# Interface edits in a nanobody designed against a Streptomyces anti-sigma factor antagonist

The target was an anti-sigma factor antagonist from Streptomyces, possibly represented by a single domain. The site comprised one helix, the loops around it and a strand residue nearby.

Target sequence: MAAEDAPEAEAAGTEHRGPHVVRVSGEMDLDHAGALRETLAAALARAPEGAEIIVDLRNSSFCDSAGLNTLLDARRQAVRTGHVLRLAAPSHQLLRLLELTGSGGSFPLDATVPG

Starting nanobody (VHH) sequence: QVQLVESGGGMVQPGGSLRLSCAASGFTFSDDFMHWVRRAPGKGPEWVSTIGPLRGYGYYADSVKGRFTISRDNAKNTLYLQMNSLKPEDTALYYCAKADGDLWGLLEAFDYWGQGTQVTVSS

The two are predicted to dock like this:
């Protein structure tokens, strides 16, 4: 997983009143779950009230149970703080994991990253 | 070799319904995610919907959510898109598509496309 190596908020110079994009590269696994959790927590903390957080997964081809738990924990945090966490461009592997675990309806999904 | 053949398009009035089909061959259909993509006049491709192979969860673009329903019949190797409450902006060439790899969210990542079936919504 490259959350530690992933670009920090790619929206430099962009107002945080619209969707906030968190770009993930590489694996969302046990070794990278801590960095992913910190990144998502920071995005939620910076997000204006009611803003959506978009997790851009077009460059992340693997997620294990630790990665999934990190995403689900971030979703719970988002709900508690009045935000929506969306997944953009998730791999087939991640979608299959969501199906296997009964979590297929846990996230709104986009095929592409907004503008 | 992979073949995808769409059918069921046509001309309908706003508010009408159509059901698209995609006949698939040349791969293990029941193991793959399948996708609908559309291309409106003068626009690039737009992802419409995705369905998984295991539990059949359907995912939808916001522009069609609540109006379109994706489904599959693995015994017939056929993908479907039920389109209700059609609007003029749904006018497009509709394709079914698949990717060989796990990364599909970039539209250029689809490895196989059908020829498309035209849907036209007008008075």
């Amino acid at each position: 997983m490259a959350a530690e190596d992933a670009p920090e908020a790619e929206a430099a110079g962009t107002e945080h009143r619209g969707p906030h994009v968190v770009r993930v590269s590489g694996e969302m696994d046990l070794d990278h779950a801590g960095a992913l959790r910190e990144t998502l927590a920071a995005a939620l903390a910076r997000a204006p009230e009611g803003a959506e957080i978009i997790v851009d997964l077009r460059n992340s081809s693997f997620c294990d149970s630790a990665g999934l738990n990190t995403l689900l924990d971030a979703r719970r945090q988002a709900v508690r703080t009045g935000h929506v966490l969306r997944l953009a461009a998730p791999s087939h592997q991640l979608l299959r994991l969501l199906e296997l675990t009964g979590s297929g309806g846990s996230f709104p999904l986009d095929a592409t990253v907004p503008g | 070799q992979v073949q995808l053949v769409e059918s069921g398009g046509g001309m309908v009035q706003p508010g009408g319904s159509l059901r698209l089909s995609c006949a698939a061959s040349g791969f293990t259909f029941s193991d793959d995610f399948m996708h609908w993509v559309r291309r409106a006049p003068g626009k690039g491709p737009e992802w419409v919907s995705t369905i998984g192979p295991l539990r059949g969860y359907g995912y939808y673009a916001d522009s069609v959510k609540g109006r379109f329903t994706i489904s599959r019949d693995n015994a017939k190797n056929t993908l479907y898109l039920q389109m209700n409450s059609l609007k003029p902006e749904d006018t497009a060439l509709y394709y079914c598509a698949k990717a060989d790899g796990d990364l599909w969210g970039l539209l250029e990542a689809f490895d196989y496309w059908g020829q498309g079936t035209q849907v036209t919504v007008s008075s």

All structures and effects on binding were predicted computationally, and none was measured. Residues are numbered sequentially along each chain, without an antibody numbering scheme.

In the starting model, the binder's CDR1 lay against target H92, L95 and R96, and CDR2 covered the end of the helix around target E99. CDR3 reached from target H92 toward R58. In the framework, binder W47 rested on target L109, D110 and A111, and binder D62 formed a salt bridge with target R86. Each mutant was compared with the parent sequence, meaning the best design up to that point, and edits were carried forward only where stated.

## CDR3 and the start of the target helix

G52K+G105S+L106I was predicted to be strongly deleterious. In the parent sequence, binder G52 had grazed target E99, binder G105 had lightly touched target A89, A111 and T112, and binder L106 had rested on target R58. The mutant could not be placed on the target with confidence. Replacing glycines can crowd an interface or restrict a loop, but the effect could not be assigned to one edit.

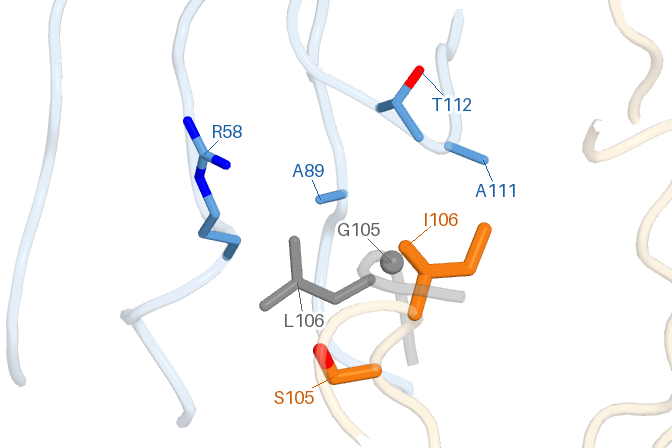
L106I and G105S are overlaid on the parent pose near target R58, A89, A111 and T112, with old side chains in gray, new ones in orange and target residues in blue. The close-ups each come from a single predicted structure, whose polar contacts are dashed; some don't hold up in repeat predictions, and the text doesn't count them.

D102Q was predicted to destabilize the complex. Binder D102 had lain against target H92, and the two residues had shared a backbone-to-backbone hydrogen bond. Glutamine could in principle keep that bond, yet no reliable pose emerged, suggesting that the charge or shorter length of aspartate mattered.

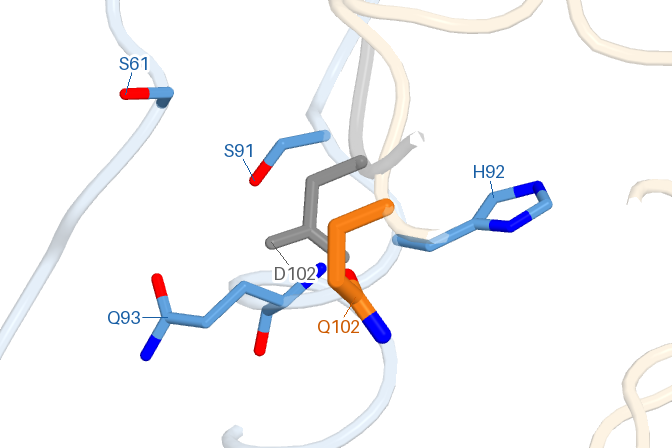
D102Q is shown with target S61, S91, H92 and Q93.

For F29I+G101D+G105P, the predicted effect was deleterious. Binder F29 had made no lasting contact, the backbone of binder G101 had hydrogen-bonded to target H92, and binder G105 had only skimmed the surface. The mutant's placement was uncertain. Aspartate and proline allow fewer backbone conformations than glycine and may have reshaped CDR3, although an effect of F29I on CDR1 could not be excluded.

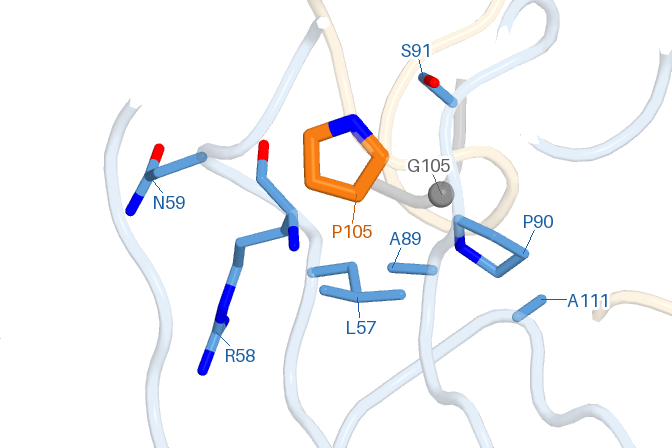
G105P is overlaid on the parent pose beside target L57, R58, N59, A89, P90, S91 and A111.

## The aromatic contacts and the CDR1 edge

Y59I was predicted to be deleterious. Binder Y59 had packed against target L95 and L109 and hydrogen-bonded to the backbone of target G104. Isoleucine is hydrophobic but lacks both the reach of the ring and its hydroxyl, which may explain why the mutant found no well-defined pose.

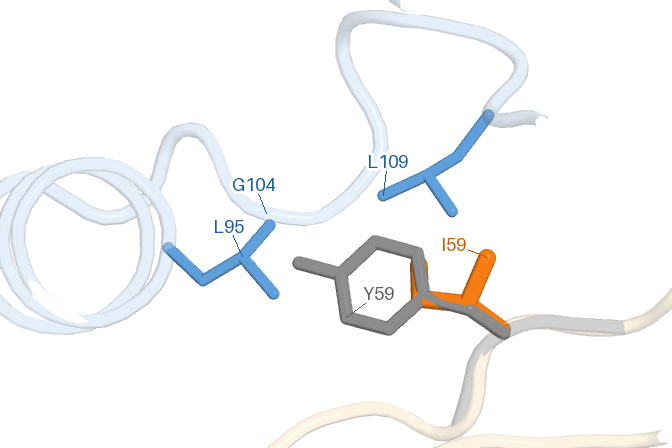
Y59I is superimposed on the parent pose with target L95, G104 and L109.

The prediction for W104F was a less stable complex. Binder W104 had nestled among target P90, S91, H92, L95, L109 and A111, donating a hydrogen bond to the P90 backbone. The contacts of F104 could not be established. Phenylalanine has a smaller ring and no side-chain donor, so aromatic character alone appeared insufficient here.

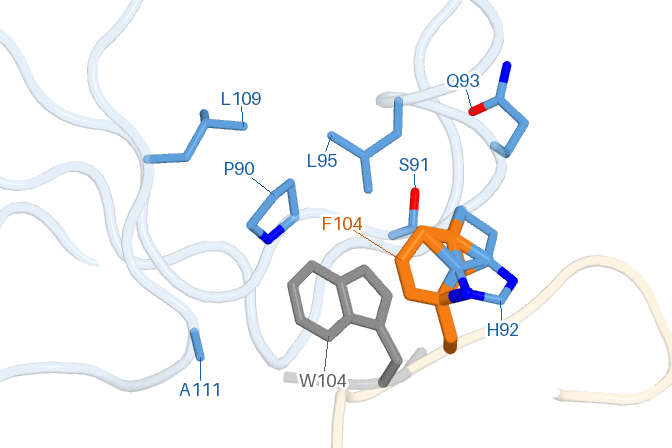
W104F is shown among target P90, S91, H92, Q93, L95, L109 and A111.

Y57F was predicted to be neutral and was not carried forward. Binder Y57 had lain against target E99 and G104, with a hydrogen bond from its own backbone to E99. F57 lost the E99 contacts and rested on target G104 and G105. Glycines leave the backbone exposed to a flat ring, and the tyrosine hydroxyl seemed dispensable in this background.

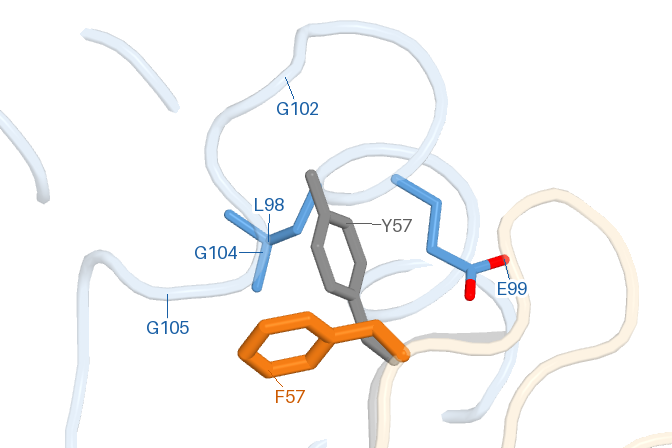
Y57F is shown with target L98, E99, G102, G104 and G105.

A deleterious effect was predicted for D31N. Binder D31 had only brushed target R96, and the mutant gave no dependable pose. Such a marginal contact did not explain the result, although a longer-range attraction to the arginine may have been lost with the charge.

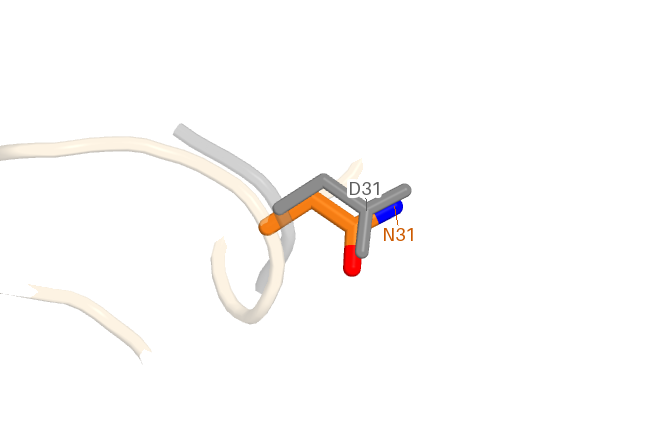
D31N is shown with no target residue close enough to be drawn.

Y59F+L103N+W104L was predicted to destabilize the complex severely. The edits removed the groups through which binder Y59 and W104 had hydrogen-bonded to the backbone of target G104 and P90, respectively. They also made binder position 103 polar where leucine had touched target S61 and S91. No clear binding mode remained. Loss of the indole plausibly contributed, given the result for W104F, but its share could not be separated.

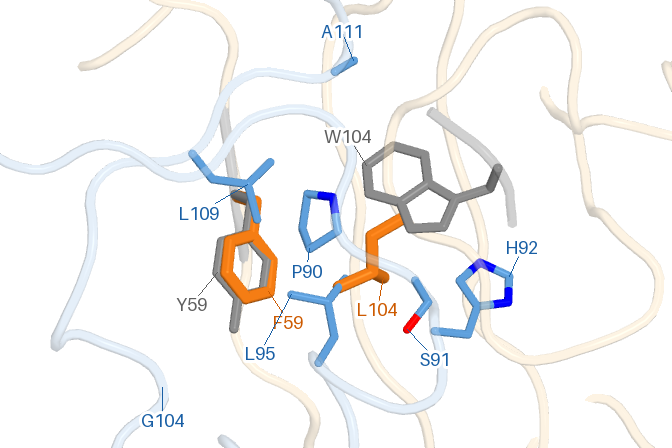
W104L and Y59F are overlaid on the parent pose with target P90, S91, H92, L95, G104, L109 and A111.

Y57R was predicted to be highly deleterious. Although arginine is opposite in charge to target E99, against which binder Y57 had rested, the mutant could not be positioned reliably. Together with the tolerance of phenylalanine, this suggested that a flat ring mattered more here than a complementary charge.

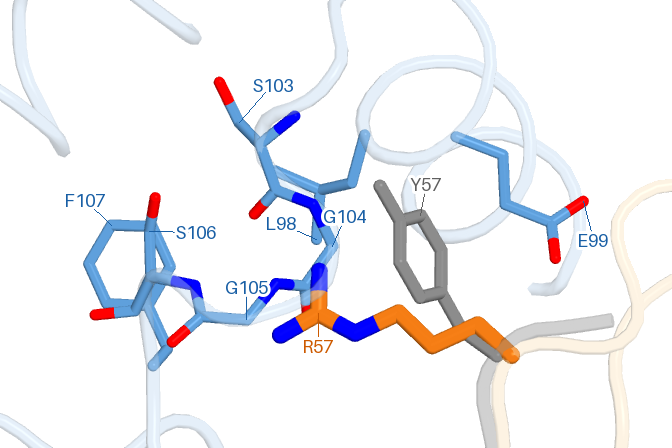
Y57R is superimposed on the parent pose near target L98, E99, S103, G104, G105, S106 and F107.

Marked destabilization was predicted for L54F+Y57G+Y59R. Binder L54 had contacted target E99 and L100, while the two tyrosines had covered target L95, E99, G104 and L109. The new contacts were unresolved. Removing both rings and bringing a charge toward the target leucines probably disrupted CDR2 packing, though the edits were not isolated.

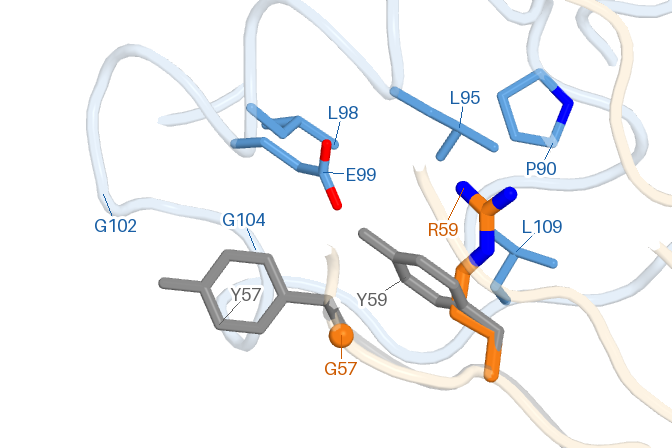
Y59R and Y57G are overlaid on the parent pose with target P90, L95, L98, E99, G102, G104 and L109.

## The CDR2 turn and the loop-facing side of CDR3

R55L+G105N+L106N was predicted to be strongly beneficial, and this mutant became the parent sequence. Binder R55 had hydrogen-bonded to the backbone of target E99, whereas L55 bonded to E99 through its own backbone and still packed against it. Binder N105 settled onto target A89, which glycine had scarcely reached. Binder N106 lost the contact with target R58, and packing was also lost between binder L103 and target S61 and between binder W104 and target P90. The closer fit at A89 may have helped, but the contacts did not fully explain so large a gain.

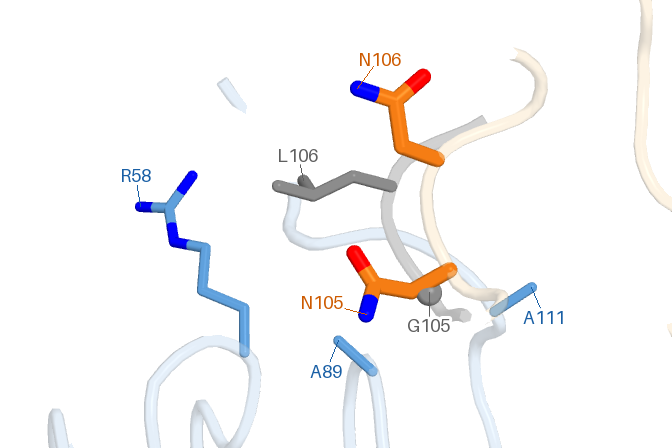
G105N and L106N are shown with target R58, A89 and A111.

On its own, L103N was predicted to be deleterious. Binder L103 now only grazed target R58, S61 and S91, and N103 made no persistent contact. A new hydrogen bond from the backbone of binder D31 to target R96 did not compensate. A short polar side chain apparently gave up the light packing without reaching a bonding partner.

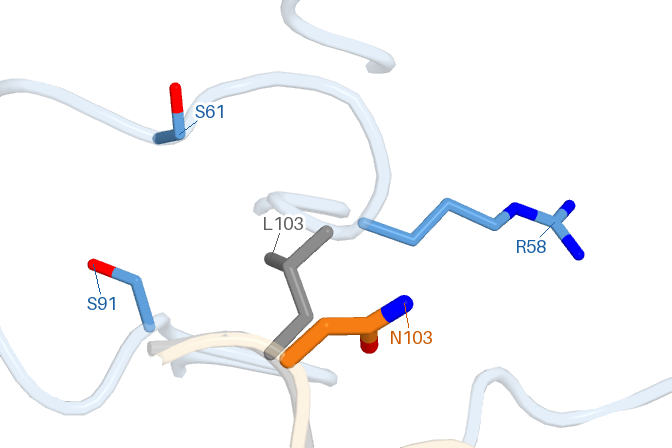
L103N is shown beside target R58, S61 and S91.

Y57N was predicted to destabilize the complex greatly. In this parent sequence, binder Y57 lay across target E99, G104 and G105, and its backbone bonded to E99. The mutant had no trustworthy pose. Like arginine, asparagine lacks the aromatic face that this stretch of target backbone seemed to favor.

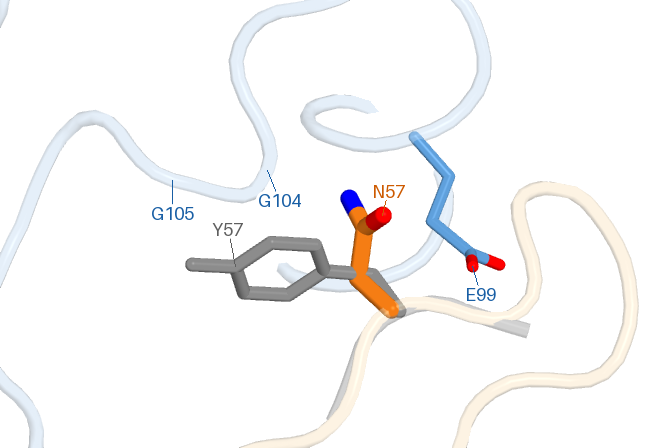
Y57N is overlaid on the parent pose with target E99, G104 and G105.

L103R was predicted to stabilize the complex and was carried into the parent sequence. Where leucine had made only glancing contact, binder R103 packed against target R58 and S91 and hydrogen-bonded to the backbone of target L57, S60 and A89. Its length and multiple donors probably let it reach carbonyls that asparagine could not. Elsewhere, a like-charge approach between binder D62 and target D110 disappeared, while binder D102 lost its packing on target Q93 and a salt bridge with target R96.

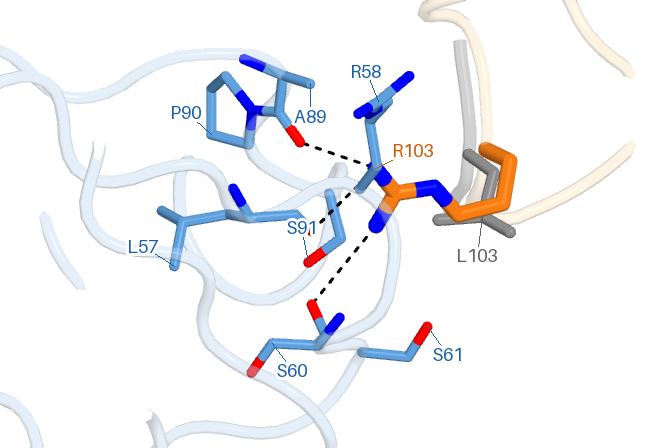
L103R is shown among target L57, R58, S60, S61, A89, P90 and S91.

## Contacts around target A89 and H92

For L54F+G101D+D102H, the predicted effect was strongly deleterious. Binder F54 kept leucine's contact with target L100 and added packing and a backbone hydrogen bond to target E99. In CDR3, however, D101 lost the bond that glycine had made to target H92. Binder H102 merely brushed target S61, whereas aspartate had hydrogen-bonded to target S91, H92 and Q93. Binder W104 also lost its bond to target P90, and binder N105 its packing on target A89. This pattern pointed to a displaced CDR3 without identifying the edit responsible.

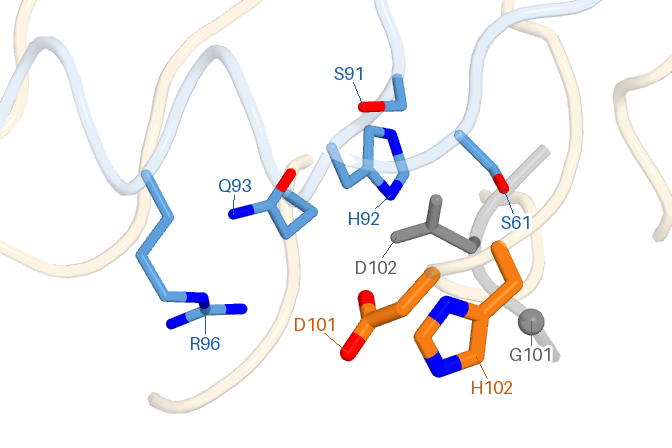
D102H and G101D are shown with target S61, S91, H92, Q93 and R96.

A much less stable complex was predicted for F33D+R103D+N105M. Binder F33 had covered target H92, L95 and R96, and binder R103 had bonded to the target's loop backbone. Binder N105, besides touching target A89, by now hydrogen-bonded to the backbone of target P90 and A111. The mutant could not be placed convincingly. Any of the edits could have contributed, since they removed an aromatic surface and the donors suited to those carbonyls.

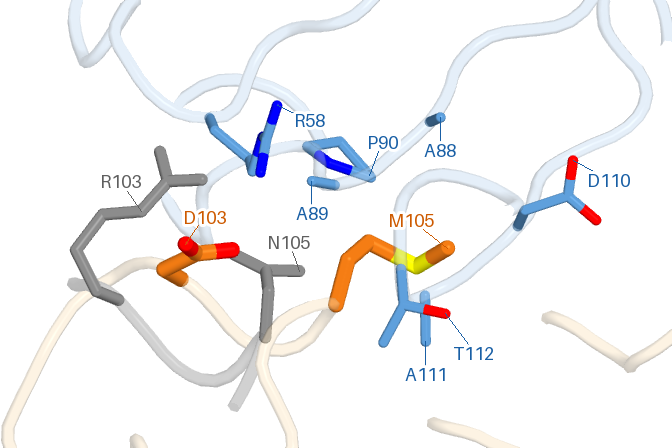
R103D and N105M are superimposed on the parent pose with target R58, A88, A89, P90, D110, A111 and T112.

The reversion N105G was predicted to be deleterious. Glycine only skimmed target A89, A111 and T112, giving up the packing and hydrogen bonds of asparagine. Binder Y59 and L107 also lost their packing on target G104 and T112, respectively. This single edit supported a contribution from binder N105, without showing that it accounted for the whole gain from R55L+G105N+L106N.

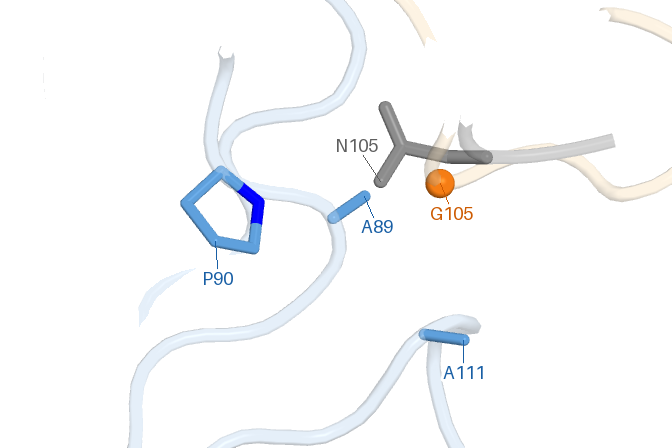
N105G is shown beside target A89, P90 and A111.

F33T+H35T+L55Y was predicted to be severely destabilizing. Binder F33 had packed against the target helix, binder H35 had hydrogen-bonded to target H92, and binder L55 had engaged target E99. The mutant's binding mode was undetermined. The shorter threonines may have left H92 poorly enclosed, although the bulky tyrosine could also have interfered.

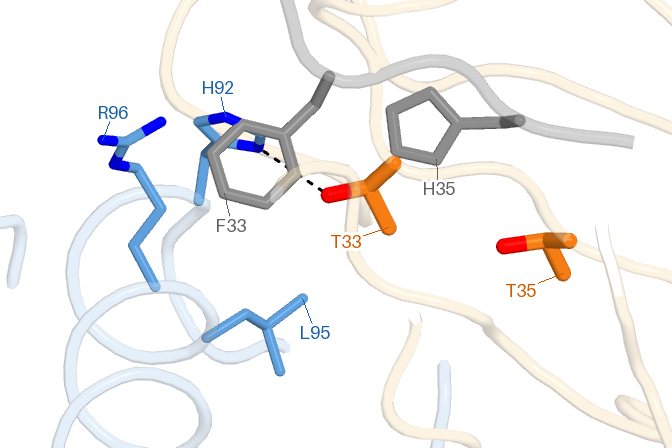
F33T and H35T are shown with target H92, L95 and R96.

## The whole interface

The best design carried R55L+L103R+G105N+L106N. It was predicted to form a far more stable complex than the starting nanobody, and its interface was modelled with moderate confidence.

Final nanobody sequence: QVQLVESGGGMVQPGGSLRLSCAASGFTFSDDFMHWVRRAPGKGPEWVSTIGPLLGYGYYADSVKGRFTISRDNAKNTLYLQMNSLKPEDTALYYCAKADGDRWNNLEAFDYWGQGTQVTVSS

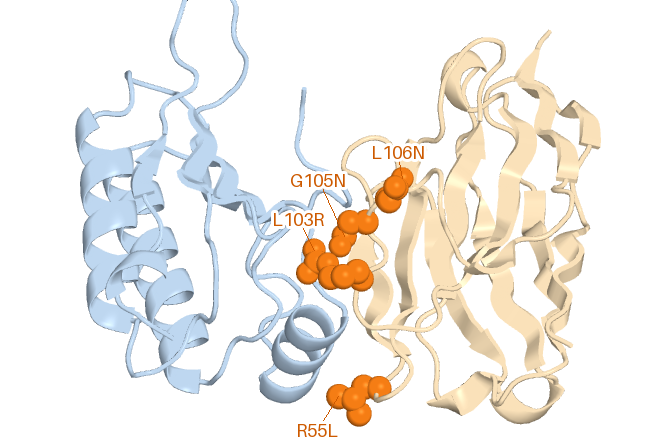
The final complex is shown with the target in pale blue, the binder in pale orange and the side chains that differ from the start as orange spheres.

The predictions favored a CDR3 that supplied hydrogen-bond donors to exposed target backbone: arginine at binder position 103 for target L57, S60 and A89, tryptophan at 104 for target P90, and asparagine at 105 for target P90 and A111. They also favored surrounding target H92 with binder F33, H35, G101 and D102, although only D102 among these was edited alone. In CDR2, position 57 accepted either tyrosine or phenylalanine, and position 59 did best as tyrosine against target L95 and L109. Binder L55 and N106 were retained without individual evidence, and the framework contacts of W47 and D62 went untested.

The changes that the predictions disfavored were non-aromatic residues at binder positions 57 and 59, a smaller side chain at 104, a short polar one at 103, glycine at 105, and neutral amides in place of D31 or D102. Overall, they favored a binder that laid aromatic rings over the helix and its adjoining loop, with donor side chains long enough to reach the target's backbone carbonyls.